Reshaping a nanobody against a Salinicoccus cupin

Our target is a cupin domain-containing protein from Salinicoccus, or possibly one domain of it.

Here is its sequence: MKIYSFKKSEGEKISDFNSNFSLSKILRTKEMAQIGCFYLEENGVIGSHEASVPQILLVVSGEGSVQSSTTERVPIETGDAVFWEKGEEYETFSATGMTAIVIESPEIEPDEYMSLKRNI

The site we will look at combines strand residues (Q34 to G36, F38, H49, Q55, V102 to E104) with loop residues (E31, M32, S52, V53, K86, S105 to E107).

Our binder is a nanobody, and it starts as: QVQLVESGGGLVQSGDSLRLSCTASGRTSEIAAMGWYRQAPGKRRELVADIDVAGRPTYADSVKGRFTISRDNTKDTVYLQMNSLKPEDTAVYYCNAKAWFAAGSYWGKGTQVTVSS

Co-folded model of the target and the binder:
């Protein structure tokens, strides 16, 4: 399990075309990808399961925690990205609620754009 | 809603080959990976092989080099080529499909493979 950051502080200010925003690049897919939005309510759980393909969970609102079968529970917050390889078993929990974008694909290379925050 | 239909099981002798097939129907765009599990009498169901939509296989150590999983993308069908069969390969072989986002796991009814000495 690897944790990356896509927070605004990792971003680049963009002024082209008279723009005024910050861009934090996340990833580029080379294979087909499925993209979903997960809404965890208070005490919400993504139950323990084995990743059938590589996947990345992007916390876009709120906070929670993740645990793999081989690690202690790790806190995650808005702007964190959690990456699991195929075959990793994991659970996601949020006491107060969390919204996440999940991307699943046969091939995901988060190191292309994002800085590694934790290798667990 | 995904339905899986297996075929190709049977009774063979040690050293023989068999080819299993599994065809998916229904909402097949929901499938992230398909594979084969087996269950021998008195044992837990175990992974044999799986293959994702990009054609990337994974094998249990006990079948590496003897079994080959493949996918026909045009028919939503996966195949298990089982070579150099041994009596310990005797089991019911189940087709499995796993949906994206952990949104489902689908199972076939199973097909019996029996390998006599």
């Amino acid at each position: 399990m690897k944790i990356y950051s896509f927070k605004k502080s990792e971003g680049e200010k963009i002024s082209d075309f008279n723009s005024n925003f910050s861009l934090s690049k996340i990833l580029r897919t080379k294979e087909m990808a499925q993209i979903g939005c997960f809404y965890l309510e208070e005490n919400g759980v993504i139950g323990s399961h084995e990743a059938s393909v590589p996947q990345i969970l992007l916390v876009v609102s709120g906070e929670g925690s993740v645990q793999s079968s081989t690690t202690e529970r790790v806190p995650i917050e808005t702007g964190d990205a959690v990456f699991w390889e195929k075959g990793e078993e994991y659970e996601t929990f949020s006491a107060t609620g969390m919204t996440a974008i999940v991307i699943e694909s046969p091939e995901i290379e988060p190191d292309e754009y994002m800085s590694l925050k934790r290798n667990i | 809603q995904v339905q899986l239909v297996e075929s190709g099981g049977g009774l063979v002798q040690s050293g023989d080959s068999l080819r299993l097939s599994c065809t998916a129907s229904g909402r097949t765009s929901e499938i992230a990976a398909m594979g084969w599990y087996r269950q021998a009498p008195g044992k837990r169901r175990e992974l044999v092989a799986d293959i994702d939509v990009a054609g990337r296989p994974t094998y249990a150590d006990s079948v590496k080099g003897r079994f080959t999983i493949s996918r026909d993308n045009t028919k939503d069908t996966v195949y298990l080529q089982m070579n150099s069969l041994k009596p310990e390969d005797t089991a019911v072989y189940y087709c499995n499909a796993k949906a994206w986002f952990a949104a489902g796991s689908y199972w076939g009814k199973g097909t019996q493979v029996t390998v006599s000495s």

Numbering is sequential along each chain, without an antibody scheme. Every structure and binding effect here is a computed estimate, and nothing has been measured. The starting nanobody, which the prediction cannot place confidently on the target, is the current lead as we begin. Mutations always refer to the binder.

1. The variant with T58->I in CDR2 and W100->F and F101->Y in CDR3 is predicted to bind more weakly than the current lead. We lose a hydroxyl at 58 and reshuffle two aromatics, but neither design has a reliable pose, so contacts cannot tell us why.

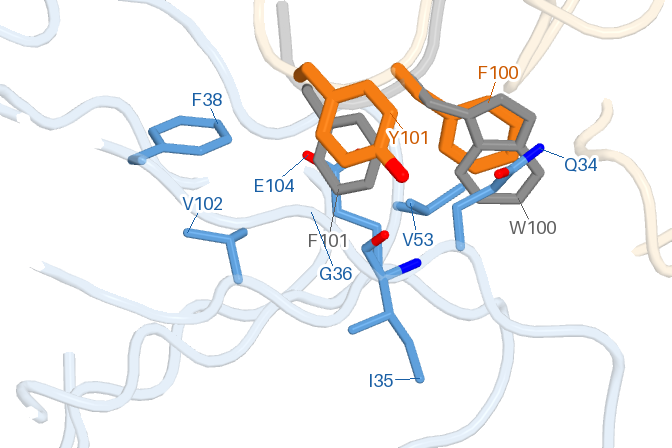
F101->Y and W100->F near target Q34 to G36, F38 and E104, with old side chains gray, new ones orange and target residues blue. Each close-up shows one of several predicted models, with close polar atoms joined by dashes; the text counts only contacts that most of the models share.

2. If we introduce R56->T, T58->F and F101->I, we expect looser binding. CDR2 gives up a positive charge and gains a ring, CDR3 loses a ring, and the placement stays uncertain.

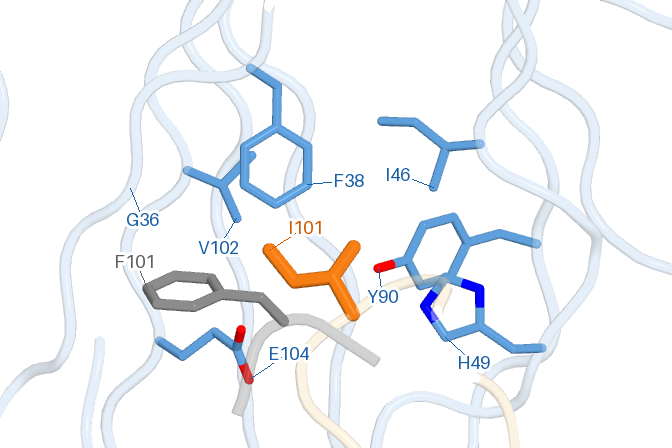
F101->I beside target G36, F38, H49 and V102.

3. Here A32->N, W100->F and F101->P lower predicted binding. CDR1 gains a polar amide and CDR3 a backbone-constraining proline, again with no trustworthy interface to inspect.

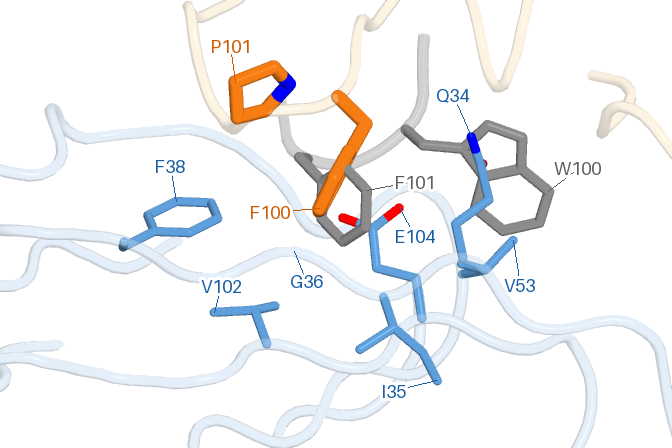
W100->F and F101->P with target Q34, F38, V53 and E104.

4. For A32->W, V53->I and W100->R, the affinity forecast is a decline from the current lead. Extra bulk in CDR1 and CDR2, combined with a charge in CDR3, does not settle the nanobody anywhere.

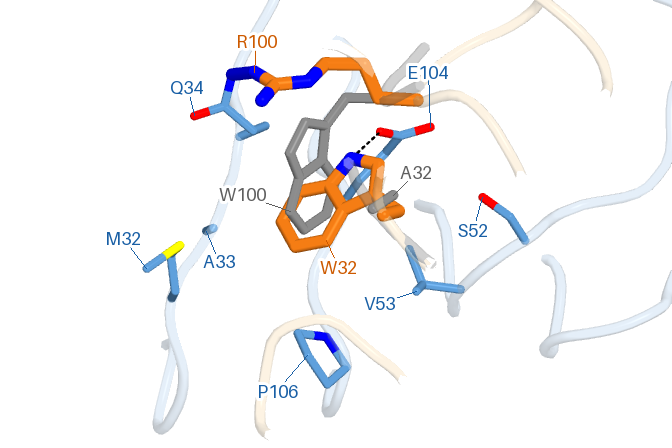
W100->R and A32->W with target M32, Q34, V53 and E104.

5. With S29->Y and D50->E, the modelled affinity falls. We add an aromatic to CDR1 and lengthen an acid in CDR2, but the docking is too doubtful to assign a cause.

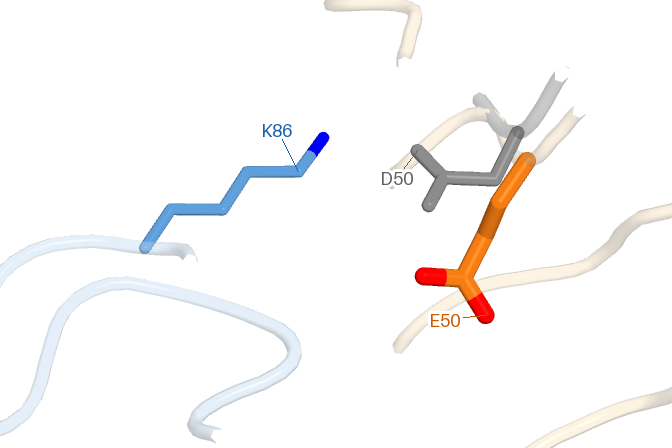
D50->E beside target K86.

6. The D52->S, K98->Y variant is expected to bind less well than the current lead. It removes a negative charge from CDR2 and a positive one from CDR3, and still finds no definite position.

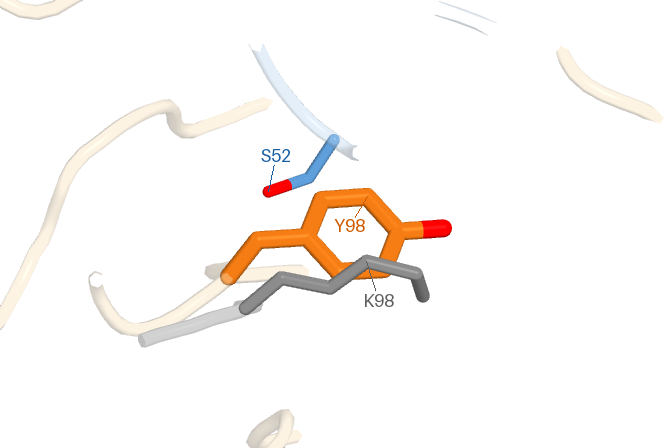
K98->Y beside target S52.

7. If we introduce R56->N, W100->S and F101->K, the prediction is looser binding. Both CDR3 aromatics give way to polar residues, with the pose unresolved. So we still hold the starting sequence.

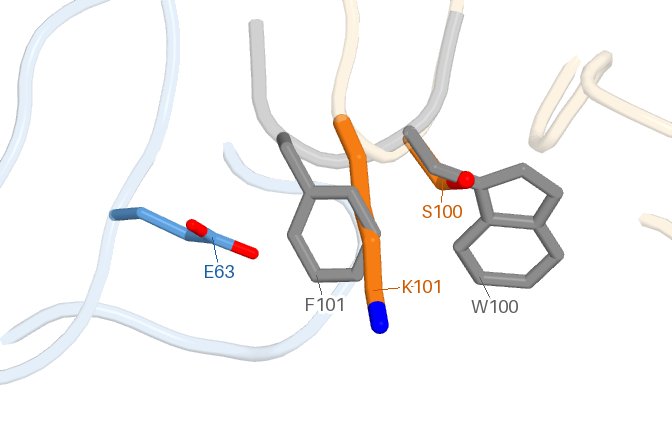
F101->K and W100->S near target E63, with the old binder overlaid on the new pose.

8. Here A32->M and K98->H raise predicted binding sharply, and we now have a confident pose. The CDR1 methionine lies against target M32, Q34, V53 and E104, while the CDR3 histidine rests on target S52 and hydrogen-bonds to it. A flexible, nonpolar methionine plausibly fills space that alanine cannot reach. The mutations arrive together, so we cannot divide the credit, and both go into the current lead.

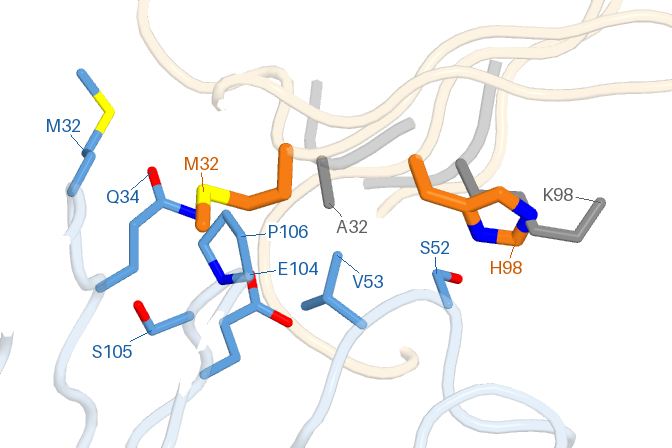
A32->M and K98->H among target M32, Q34, S52, V53 and E104.

9. For D52->S, A54->G and H98->K, the forecast is a decline in affinity. Binder position 52 still meets target P106, but without its methyl group, position 54 only grazes target E31 and P106. Lysine at 98 keeps the packing on target S52 and loses the hydrogen bond. Elsewhere, binder F101 gains target G36, and binder A102 leaves target H49. The lost bond and thinner packing may both cost us, though the pose survives without the histidine.

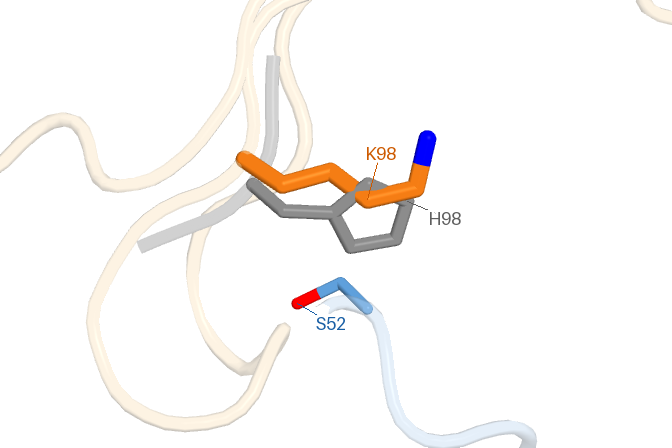
H98->K beside target S52.

10. With A54->Y, T58->F and A102->P, computed affinity falls steeply and the pose is no longer dependable. In the current lead, binder A54 sits against target E31 and P106, binder T58 hydrogen-bonds to target K86, and binder A102 touches target H49. Phenylalanine cannot make that bond, tyrosine may crowd the alanine's spot, and proline may bend CDR3. Any of these could be responsible.

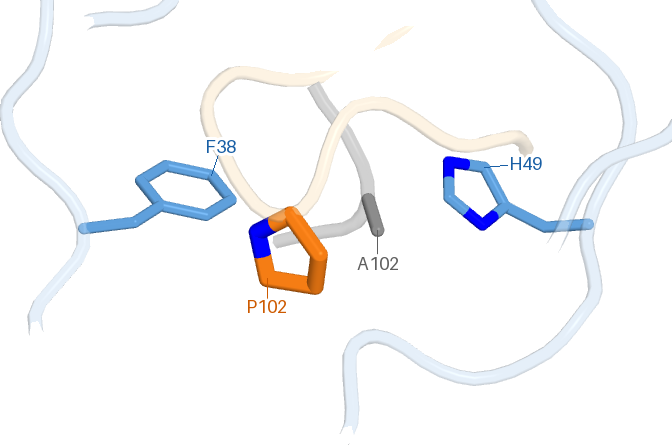
A102->P near target F38 and H49.

11. The A33->L, R56->H, A99->T variant is predicted to bind more strongly than the current lead. Leucine in CDR1 presses on target S52, which alanine only brushed. Histidine at 56 stays against target E107 but gives up arginine's salt bridges to target E31 and E107. Threonine at 99 makes only light contact with target Q34 and E104. Binder F101 also picks up target G36, while binder A102 leaves target H49. Perhaps closer packing outweighs salt bridges that water can compete for. We carry all three forward.

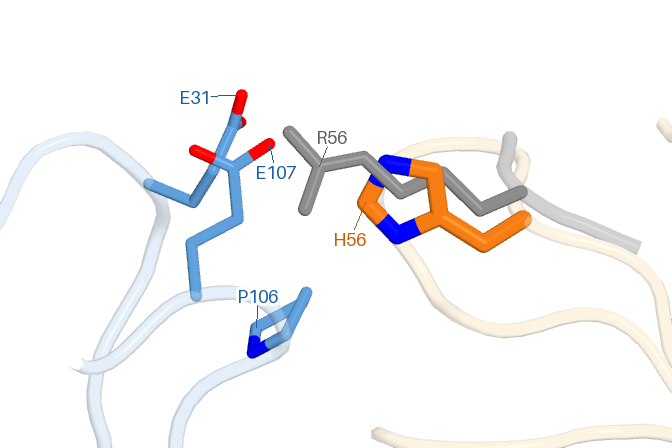
R56->H beside target E31, P106 and E107.

12. If we introduce L33->F, T99->L and F101->P, we expect far looser binding, with no reliable placement. Look at what binder F101 does in the current lead: it packs against target I35, G36, F38, V102, I103 and E104, and its backbone hydrogen-bonds to that glutamate. Proline has neither the aromatic ring nor a backbone NH. That is a likely cause, although the bulkier residues at 33 and 99 could also interfere.

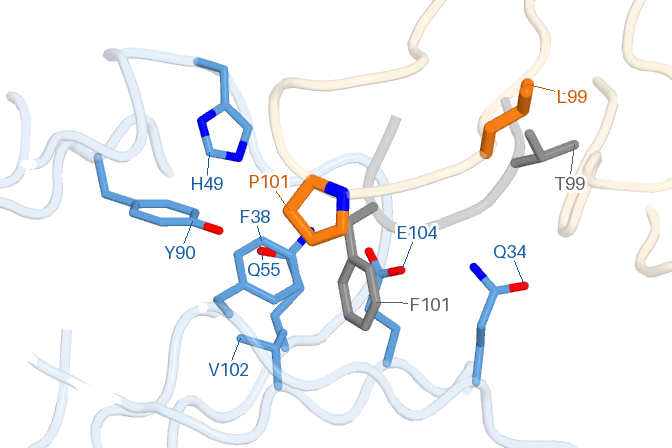
F101->P and T99->L with target Q34, F38, V102 and E104.

13. Here D52->V, A54->H and F101->H lower predicted binding greatly, and the pose again becomes uncertain. Binder D52 and A54 both lean on target P106, where a branched valine or a larger histidine may fit poorly. At 101 we keep a ring, but a smaller, more polar one, probably less suited to that mostly nonpolar patch of strand.

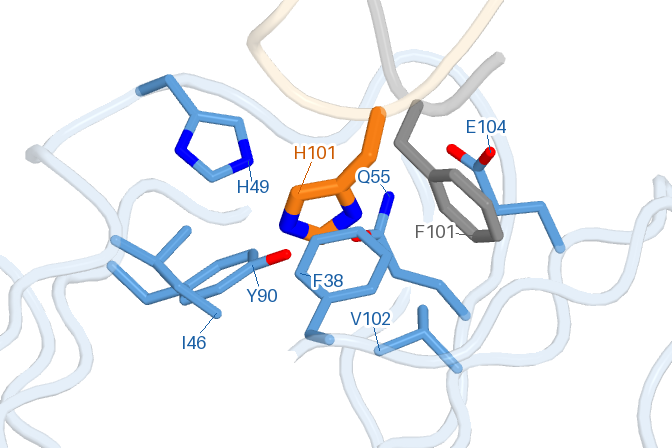
F101->H with target F38, H49, Q55 and V102.

14. For M32->P, H56->R and A102->G, the forecast is a steep decline in affinity, without a credible pose. Proline cannot match methionine's reach across target M32, Q34, V53, E104 and P106. It is my main suspect, since arginine at 56 has already been part of a well-placed design and binder A102 hardly contacts target S52. Still, this variant does not isolate it.

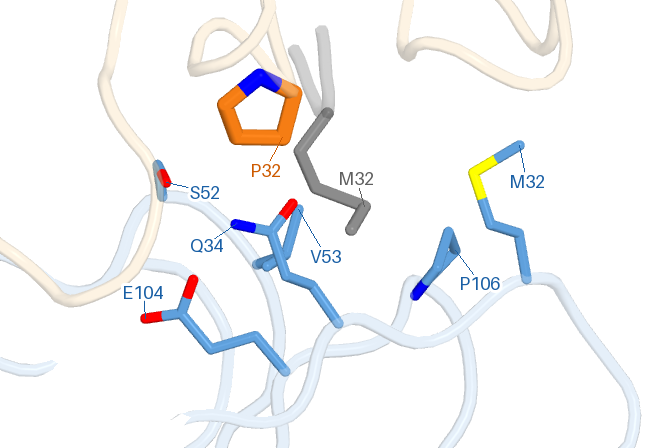
M32->P among target M32, Q34, V53, E104 and P106.

15. With V53->N and F101->N, modelled affinity falls a long way. This time we can see the interface. Binder position 53 loses most of its packing on target M32 and P106. Asparagine at 101 keeps the backbone bond to target E104, packs on that residue and target A51, and adds hydrogen bonds to target H49, Q55 and the backbone of S52 and V53. However, it abandons target I35, G36, F38, V102 and I103. Binder W100 now touches target I35 and E104, while binder M32 parts from target M32. The new polar bonds apparently do not repay the lost hydrophobic packing.

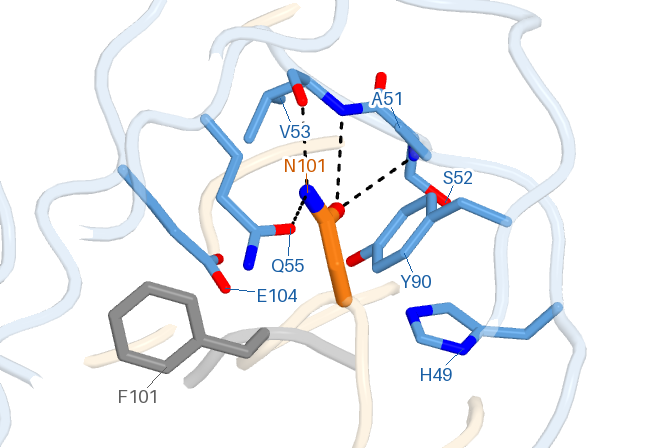
F101->N with target H49, S52, V53, Q55 and E104.

16. The S29->D, A102->G, A103->L variant is expected to show stronger binding than the current lead. Position 29 goes from skimming target M32 and Q34 to skimming only M32, position 102 remains marginal at target S52, and position 103 has no consistent target contact before or after. The contacts do not explain this gain. We keep all three mutations.

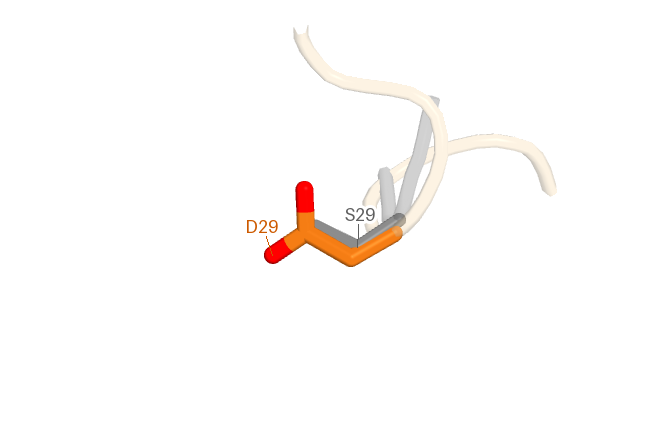
S29->D, with no target residue near enough to draw.

Variant 16 is our best design overall, with a confident interface and far better predicted binding than the start. It carries S29->D, A32->M, A33->L, R56->H, K98->H, A99->T, A102->G and A103->L.

Its sequence is: QVQLVESGGGLVQSGDSLRLSCTASGRTDEIMLMGWYRQAPGKRRELVADIDVAGHPTYADSVKGRFTISRDNTKDTVYLQMNSLKPEDTAVYYCNAHTWFGLGSYWGKGTQVTVSS

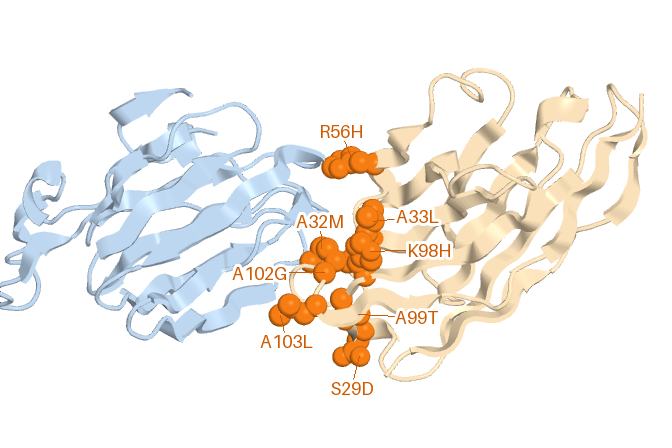
The whole final complex, with the target pale blue, the binder pale orange and side chains that differ from the start as orange spheres.

So what does this target want? The predictions favor two nonpolar anchors on the binder: phenylalanine at 101 against the strands around target F38 and V102, with its backbone bonded to target E104, and methionine at 32 reaching between target M32, V53 and P106. Around them, they favor compact binder residues D52, V53 and A54 on target P106, leucine at 33 on target S52, and tryptophan at 100 on target Q34. The favored polar partners are binder H98 for target S52, binder H56 for target E107, and binder D50 and T58 for target K86, through a salt bridge and a hydrogen bond respectively.

The predictions disfavor variants with proline at either anchor, polar side chains at 53 or 101, or large rings at 54 or 58. Every variant changes several positions at once, so take these as inferences from combinations.